Biochemist: The target is a bacterial cupin type-2 domain-containing protein: MIPFHTTVEKARHQLESELQQKFTIMMKHGTMQVEFFAPENIDTQSPHKQDELYIIASGNAIFNRNQERIHCKTGDVLFVPAAMQHRFEHFSEDFATWVIFYGPQGGEIQ

The starting minibinder is: MTLEEELAELYRQLAAAYDDFYETVPGPIGESNGEPRKNLTEAQKQRIAEDEAEIMRLQREARRVEREIARQQ

The two are predicted to dock like this:
């Protein structure tokens, strides 16, 4: 059973127990999925099929969304529509973020 | 050159280095997060490693300057 509550400490512990993973799934219901993402060295992710939110859990980074770069830090919320290219760059050693996927494959219709 | 100007230049160099790295092997649209790149030649693997090393070098320099700026504040 996926709990209704999790923490950064629990997420880090779960991720560390999963050999060589950069992200781990913490909650899942319907189309919604919450992951914890802690990249190392270089973020090599590809665009995703669902809309997503990042909520920065620790550290700081430069976020590049479709060639637009911004600085982000703990507590910031970032939105990425489905299929849009994005990645974290220049992230701190303690950088980690919640990732919330939601909605239909291909994203919401505006 | 001031520390702030040095940092701004390092950020420009980092952006260029990241753009070059990702331009070589762009990710496919709509695929699952984290899918590894496939069918790379040894020359491509070597170039990717060299690009990653340059990114890491620039990041270390940028972090050094960031720390110095913070120390002066």

Structural biologist: Every structure and binding outcome here is computed rather than measured.

Biochemist: How does the binder fare with p.Arg63Asp and p.Glu66Gln?

Structural biologist: In helix 2, both original residues hydrogen-bond to target His90, and Arg63 also contacts target Asn60 and Ser92. The variant scores about level with the start, which remains the incumbent. The pose shifts and Gln66 only grazes His90, but Asp63 bonds to it, perhaps compensating.

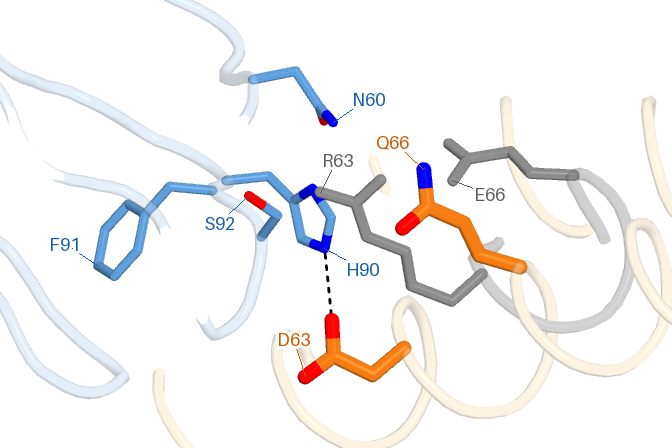
Mutations p.Arg63Asp and p.Glu66Gln, with old side chains gray, new ones orange, and target residues including Asn60 and His90 blue. In every panel, a dashed line is a polar contact in that particular model; the discussion ignores those that don't recur across predictions.

Biochemist: What about p.Leu14Gln with p.Asn33Thr?

Structural biologist: Leu14 in helix 1 rests against target His90, while loop residue Asn33 skims the target around Ser46. The modelled interface deteriorates. Thr33 gains target Glu35, Phe37 and Val99, but the binder shifts and helix 1 loses packing against target Arg69, His71 and His90, apparently a poor trade.

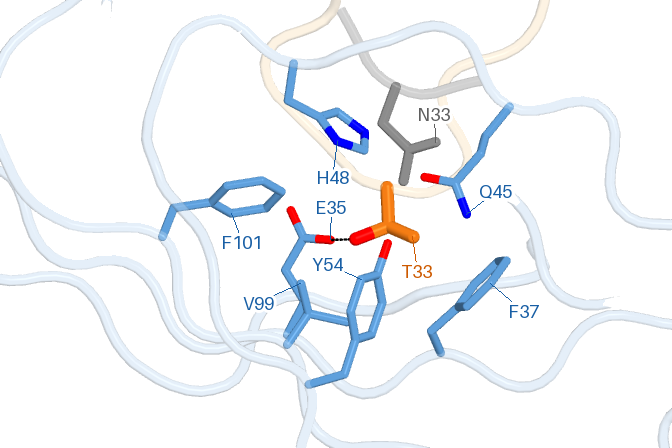
Mutation p.Asn33Thr with target Glu35, Phe37 and Val99.

Biochemist: And p.Tyr18Trp with p.Ile29Pro?

Structural biologist: Tyr18 in helix 1 lies against target Glu89 and bonds to the His90 backbone; loop residue Ile29 brushes target Pro47. This variant comes out ahead in the prediction and becomes the incumbent. In a shifted pose, Trp18 spans target Ile42, Thr44, Arg87 and Glu89, while Pro29 makes little contact. Either the broader ring or a stiffer loop could be responsible.

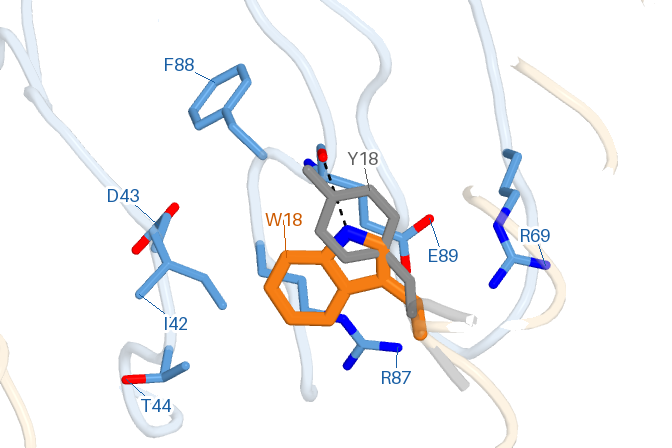
Mutation p.Tyr18Trp with target Ile42, Thr44, Arg87 and Glu89.

Biochemist: What do p.Arg37Lys and p.Glu66Tyr do?

Structural biologist: Arg37 in the loop grazes target Thr44, and Glu66 bonds to target His90. The variant scores below the incumbent. Lys37 has no lasting contact and Tyr66 only brushes target Asn60, so losing the carboxylate beside His90 may be the cost.

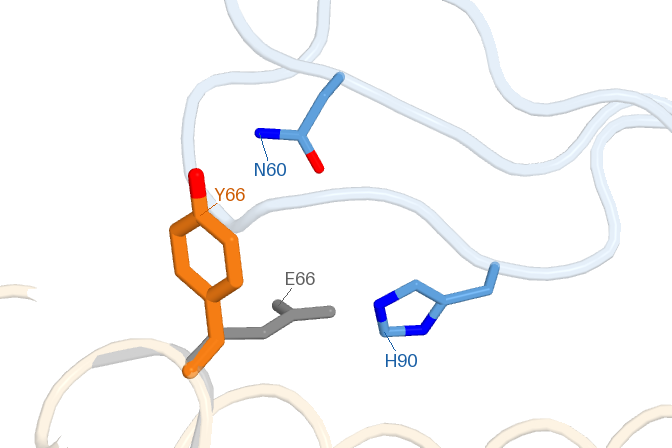
Mutation p.Glu66Tyr with target Asn60 and His90.

Biochemist: How about p.Trp18Tyr with p.Gln59Ser?

Structural biologist: Trp18 covers its broad patch and, like Gln59 in helix 2, bonds to the target's Glu89 backbone. The modelled interface improves, and both mutations are kept. The pose shifts, Tyr18 regains the target's His90 backbone, and Ser59 bonds to that histidine too. A short polar side chain may fit well here, though its effect isn't isolated.

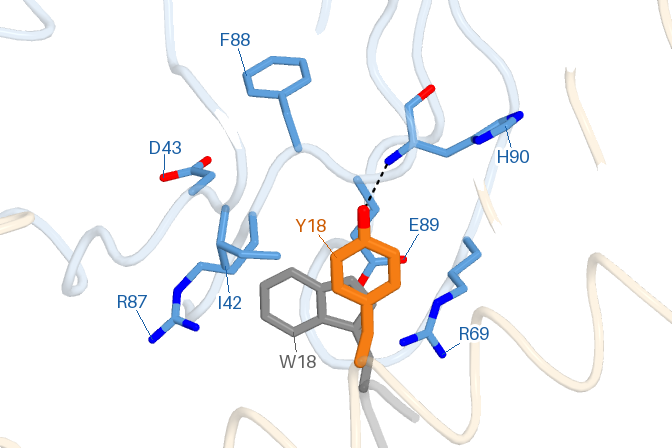
Mutation p.Trp18Tyr with target Arg87, Glu89 and His90.

Biochemist: Then p.Ala15Gln and p.Tyr22Asp?

Structural biologist: In helix 1, Ala15 nestles against target Arg69; Tyr22 leans on target Arg87 and bonds to Glu89. The pair comes out behind in the prediction. Asp22 forms a salt bridge with Arg87, and Gln15 still meets Arg69 but loses the backbone hydrogen bond. A charge pair may not replace aromatic packing.

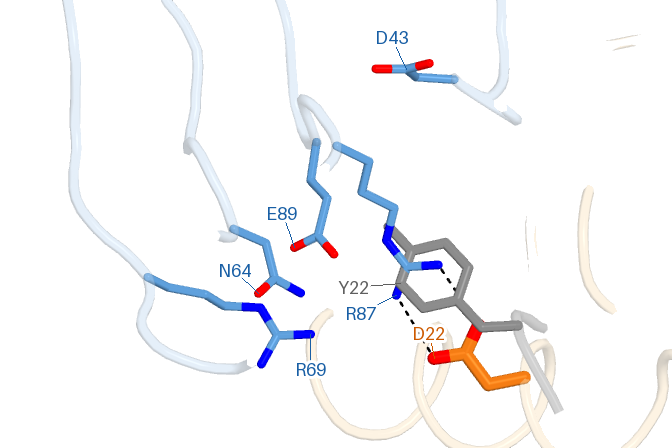
Mutation p.Tyr22Asp with target Arg69, Arg87 and Glu89.

Biochemist: What happens with p.Tyr18Phe and p.Glu52Arg?

Structural biologist: Tyr18 holds target Glu89 and the His90 backbone, and Glu52 in helix 2 sits against target Ile42. This scores far below the incumbent. Both replacements keep their packing, but Phe18 has no hydroxyl and loses the backbone bond. That is a plausible cause, as is the charge reversal at 52.

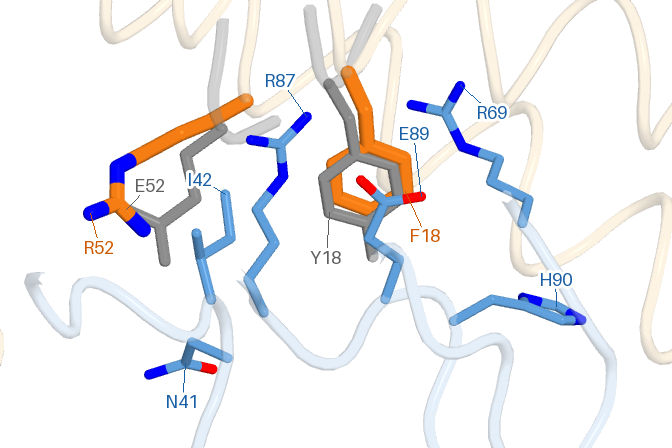
Mutations p.Tyr18Phe and p.Glu52Arg with target Ile42, Glu89 and His90.

Biochemist: And p.Ser59Lys with p.Ala62Asp?

Structural biologist: Ser59 bonds to target His90, which nearby Ala62 lightly touches. The variant comes out far behind in the prediction. No reliable pose emerges, so crowding or misplaced charge around His90 is only a guess.

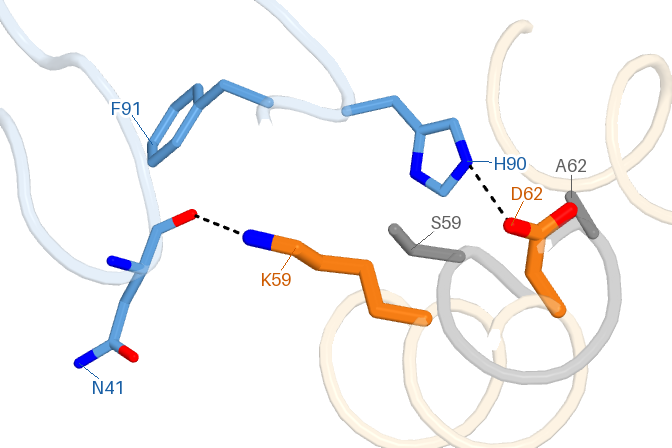
Mutations p.Ser59Lys and p.Ala62Asp with target Asn41, His90 and Phe91.

Biochemist: What of p.Ser59Arg with p.Glu66Leu?

Structural biologist: Ser59 and Glu66 both hydrogen-bond to target His90. The modelled interface deteriorates sharply. The binder cannot be placed with confidence, leaving no contacts to interpret, though leucine's side chain cannot hydrogen-bond and arginine may be too long.

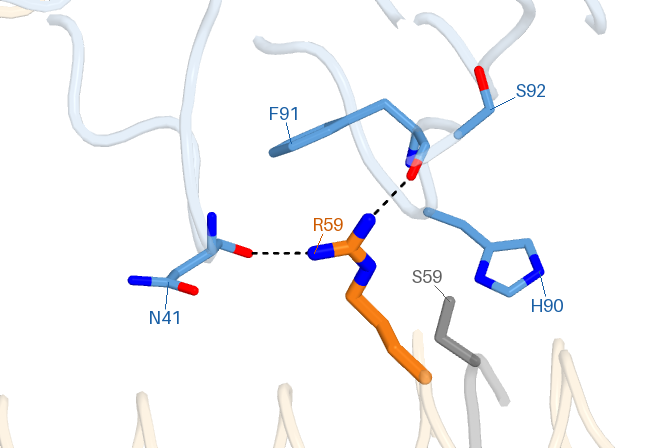
Mutation p.Ser59Arg with target Asn41, His90 and Phe91.

Biochemist: How do p.Pro26Tyr and p.Glu50Ala fare?

Structural biologist: Neither Pro26 in helix 1 nor Glu50 in helix 2 touches the target consistently. The variant scores above the incumbent and replaces it. Tyr26 lies against target Arg87 and bonds to the Thr44 backbone, while binder Gly34 gains a bond to target Ser46. Ala50 stays out of contact, so the tyrosine is the likelier contributor, though unproven.

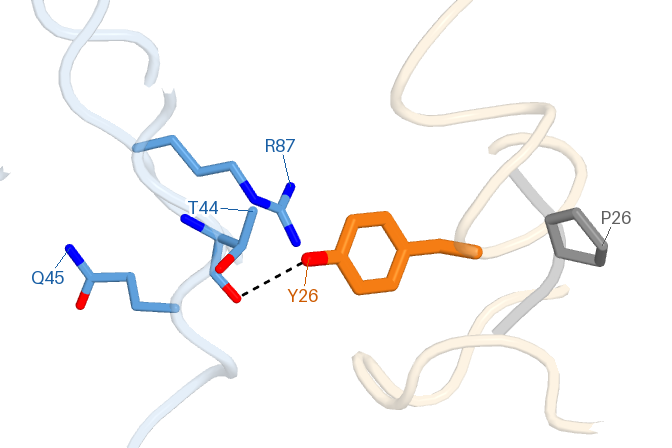
Mutation p.Pro26Tyr with target Thr44, Gln45 and Arg87, the old binder laid onto the new pose.

Biochemist: And p.Tyr26Arg with p.Ala62His?

Structural biologist: Tyr26 links target Thr44 and Arg87, while Ala62 skims target His90. The prediction puts this far behind. Arg26 still bonds to the target backbone but leaves Arg87, perhaps repelled by its charge. His62 engages His90 while binder Glu66 loses it, so either mutation could do harm.

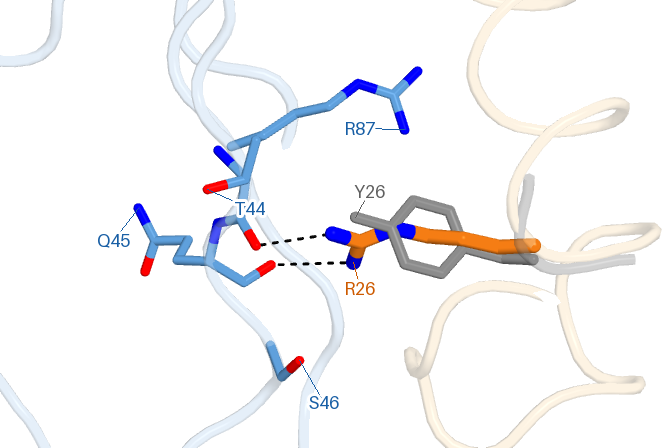
Mutation p.Tyr26Arg with target Thr44, Gln45 and Arg87.

Biochemist: What about p.Glu52Asp and p.Arg63Trp?

Structural biologist: Glu52 meets target Ile42, and Arg63 contacts target Asn60, His90 and Ser92. The variant scores far below the incumbent. The shorter Asp52 scarcely reaches Ile42, Trp63 lies on His90 without arginine's hydrogen bonds, and binder Ser59 loses its bond too. Bulk seems a poor substitute for polar contacts here.

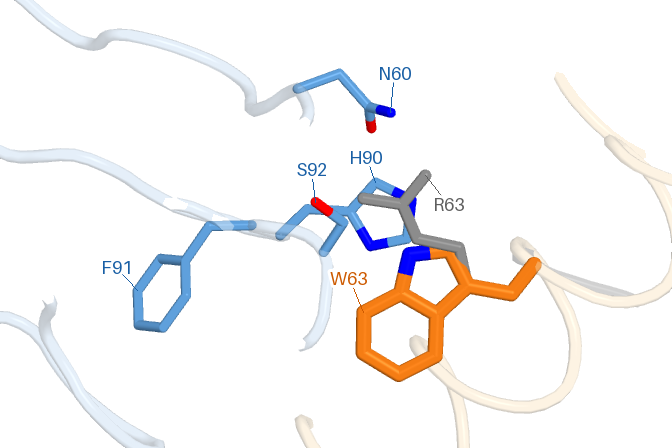
Mutation p.Arg63Trp with target Asn60, His90 and Ser92.

Biochemist: Then p.Tyr11Arg with p.Asp19Tyr?

Structural biologist: In helix 1, Tyr11 covers target Ile62 and His71, and Asp19 forms a salt bridge with target Arg69. The modelled interface deteriorates greatly. Without a dependable pose, I can only suspect the removal of that ring, that negative charge, or both.

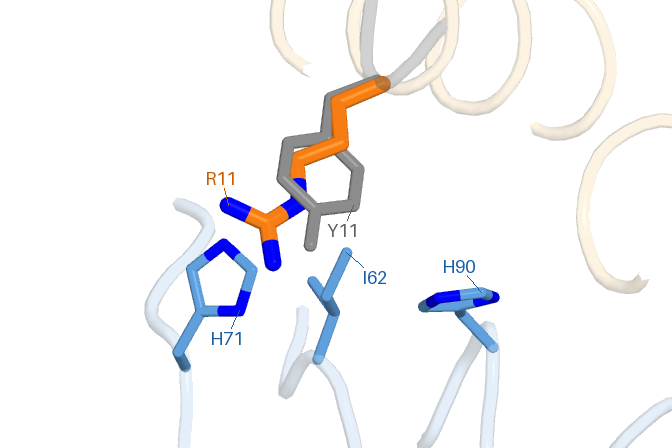
Mutation p.Tyr11Arg with target Ile62, His71 and His90, the variant laid onto the earlier design's pose.

Biochemist: What follows from p.Phe21Asn and p.Ser59Arg?

Structural biologist: Phe21 in helix 1 presses on target Ile42, and Ser59 bonds to target His90. This comes out far behind in the prediction. Arg59 bonds to target Asn41, His90 and Phe91, yet Asn21 loses contact and binder Tyr18 and Tyr22 change partners. The new bonds apparently fail to offset the disturbed aromatic contacts.

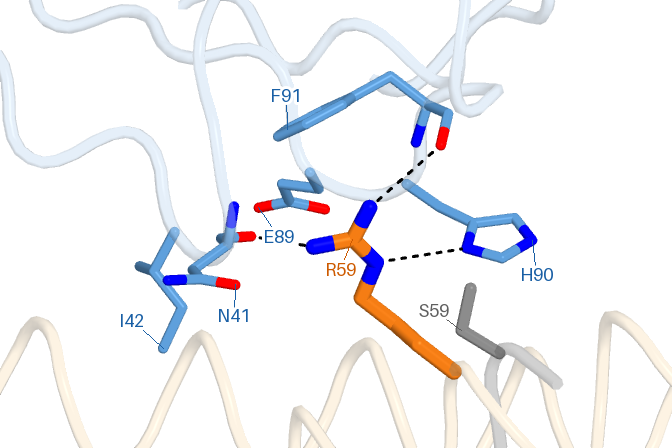
Mutation p.Ser59Arg with target Asn41, Ile42, His90 and Phe91.

Biochemist: And p.Phe21Tyr with p.Ser32Gly?

Structural biologist: Phe21 contacts target Ile42, and loop residue Ser32 grazes target Gln85. The prediction is essentially unchanged, so the incumbent stays. Gly32 has no stable contact, while Tyr21 keeps Ile42, suggesting that either ring serves.

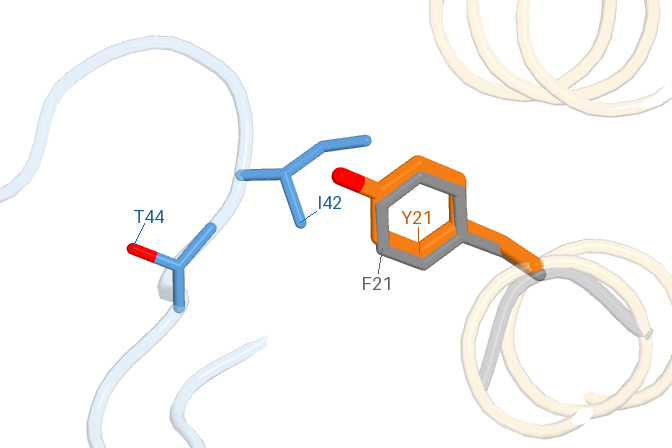
Mutation p.Phe21Tyr with target Ile42 and Thr44.

Biochemist: How about p.Leu14Asn with p.Glu66Ser?

Structural biologist: Leu14 rests on target His90, and Glu66 bonds to it. The variant scores far below the incumbent. Asn14 still meets His90, but Ser66 loses contact, and the shifted binder gives up packing at target Arg69 and His71. A less hydrophobic residue at 14 or a shorter reach at 66 could explain it.

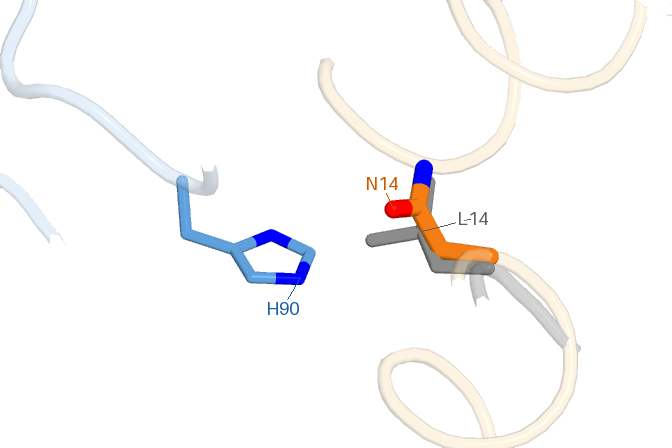
Mutation p.Leu14Asn with target His90, the old binder laid onto the new pose.

Biochemist: Which design is best overall?

Structural biologist: The incumbent carrying p.Pro26Tyr, p.Ile29Pro, p.Glu50Ala and p.Gln59Ser scores far above the start, with a confidently predicted interface. Its sequence is: MTLEEELAELYRQLAAAYDDFYETVYGPPGESNGEPRKNLTEAQKQRIAADEAEIMRLSREARRVEREIARQQ

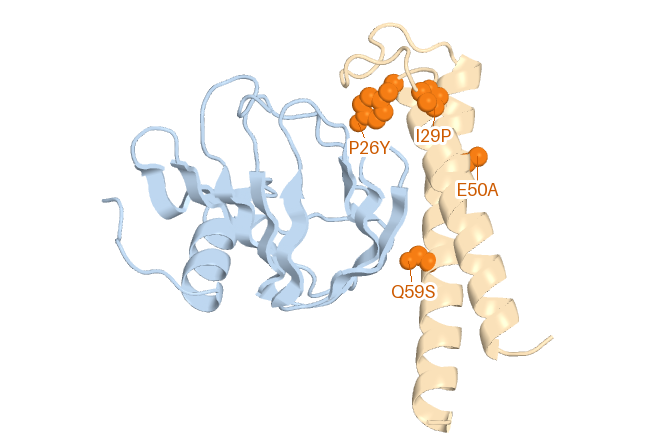
The final complex, with the target pale blue, the binder pale orange, and side chains that differ from the start as orange spheres.

Biochemist: So what does this target want from a binder?

Structural biologist: The predictions favor an aromatic face on helix 1: Tyr11 on target Ile62 and His71, phenylalanine or tyrosine at 21 on target Ile42, and tyrosines at 18, 22 and 26, which combine hydrogen bonding with packing along target Arg87 and Glu89. Small Ala15 and acidic Asp19 suit target Arg69.

Around target His90, they favor hydrophobic Leu14, small Ala62, and hydrogen bonds from Ser59, Arg63 and Glu66, although aspartate at 63 with glutamine at 66 is tolerated. Binder Glu52 adds packing against target Ile42.

They disfavor long cationic residues at 59, larger ones at 62, polar ones at 14, tryptophan at 63, and removing the aromatic rings or the Tyr18 hydroxyl. Because the mutations come in pairs, each preference is an inference, but new contacts seem to help most when the aromatic face and the bonds around target His90 largely survive.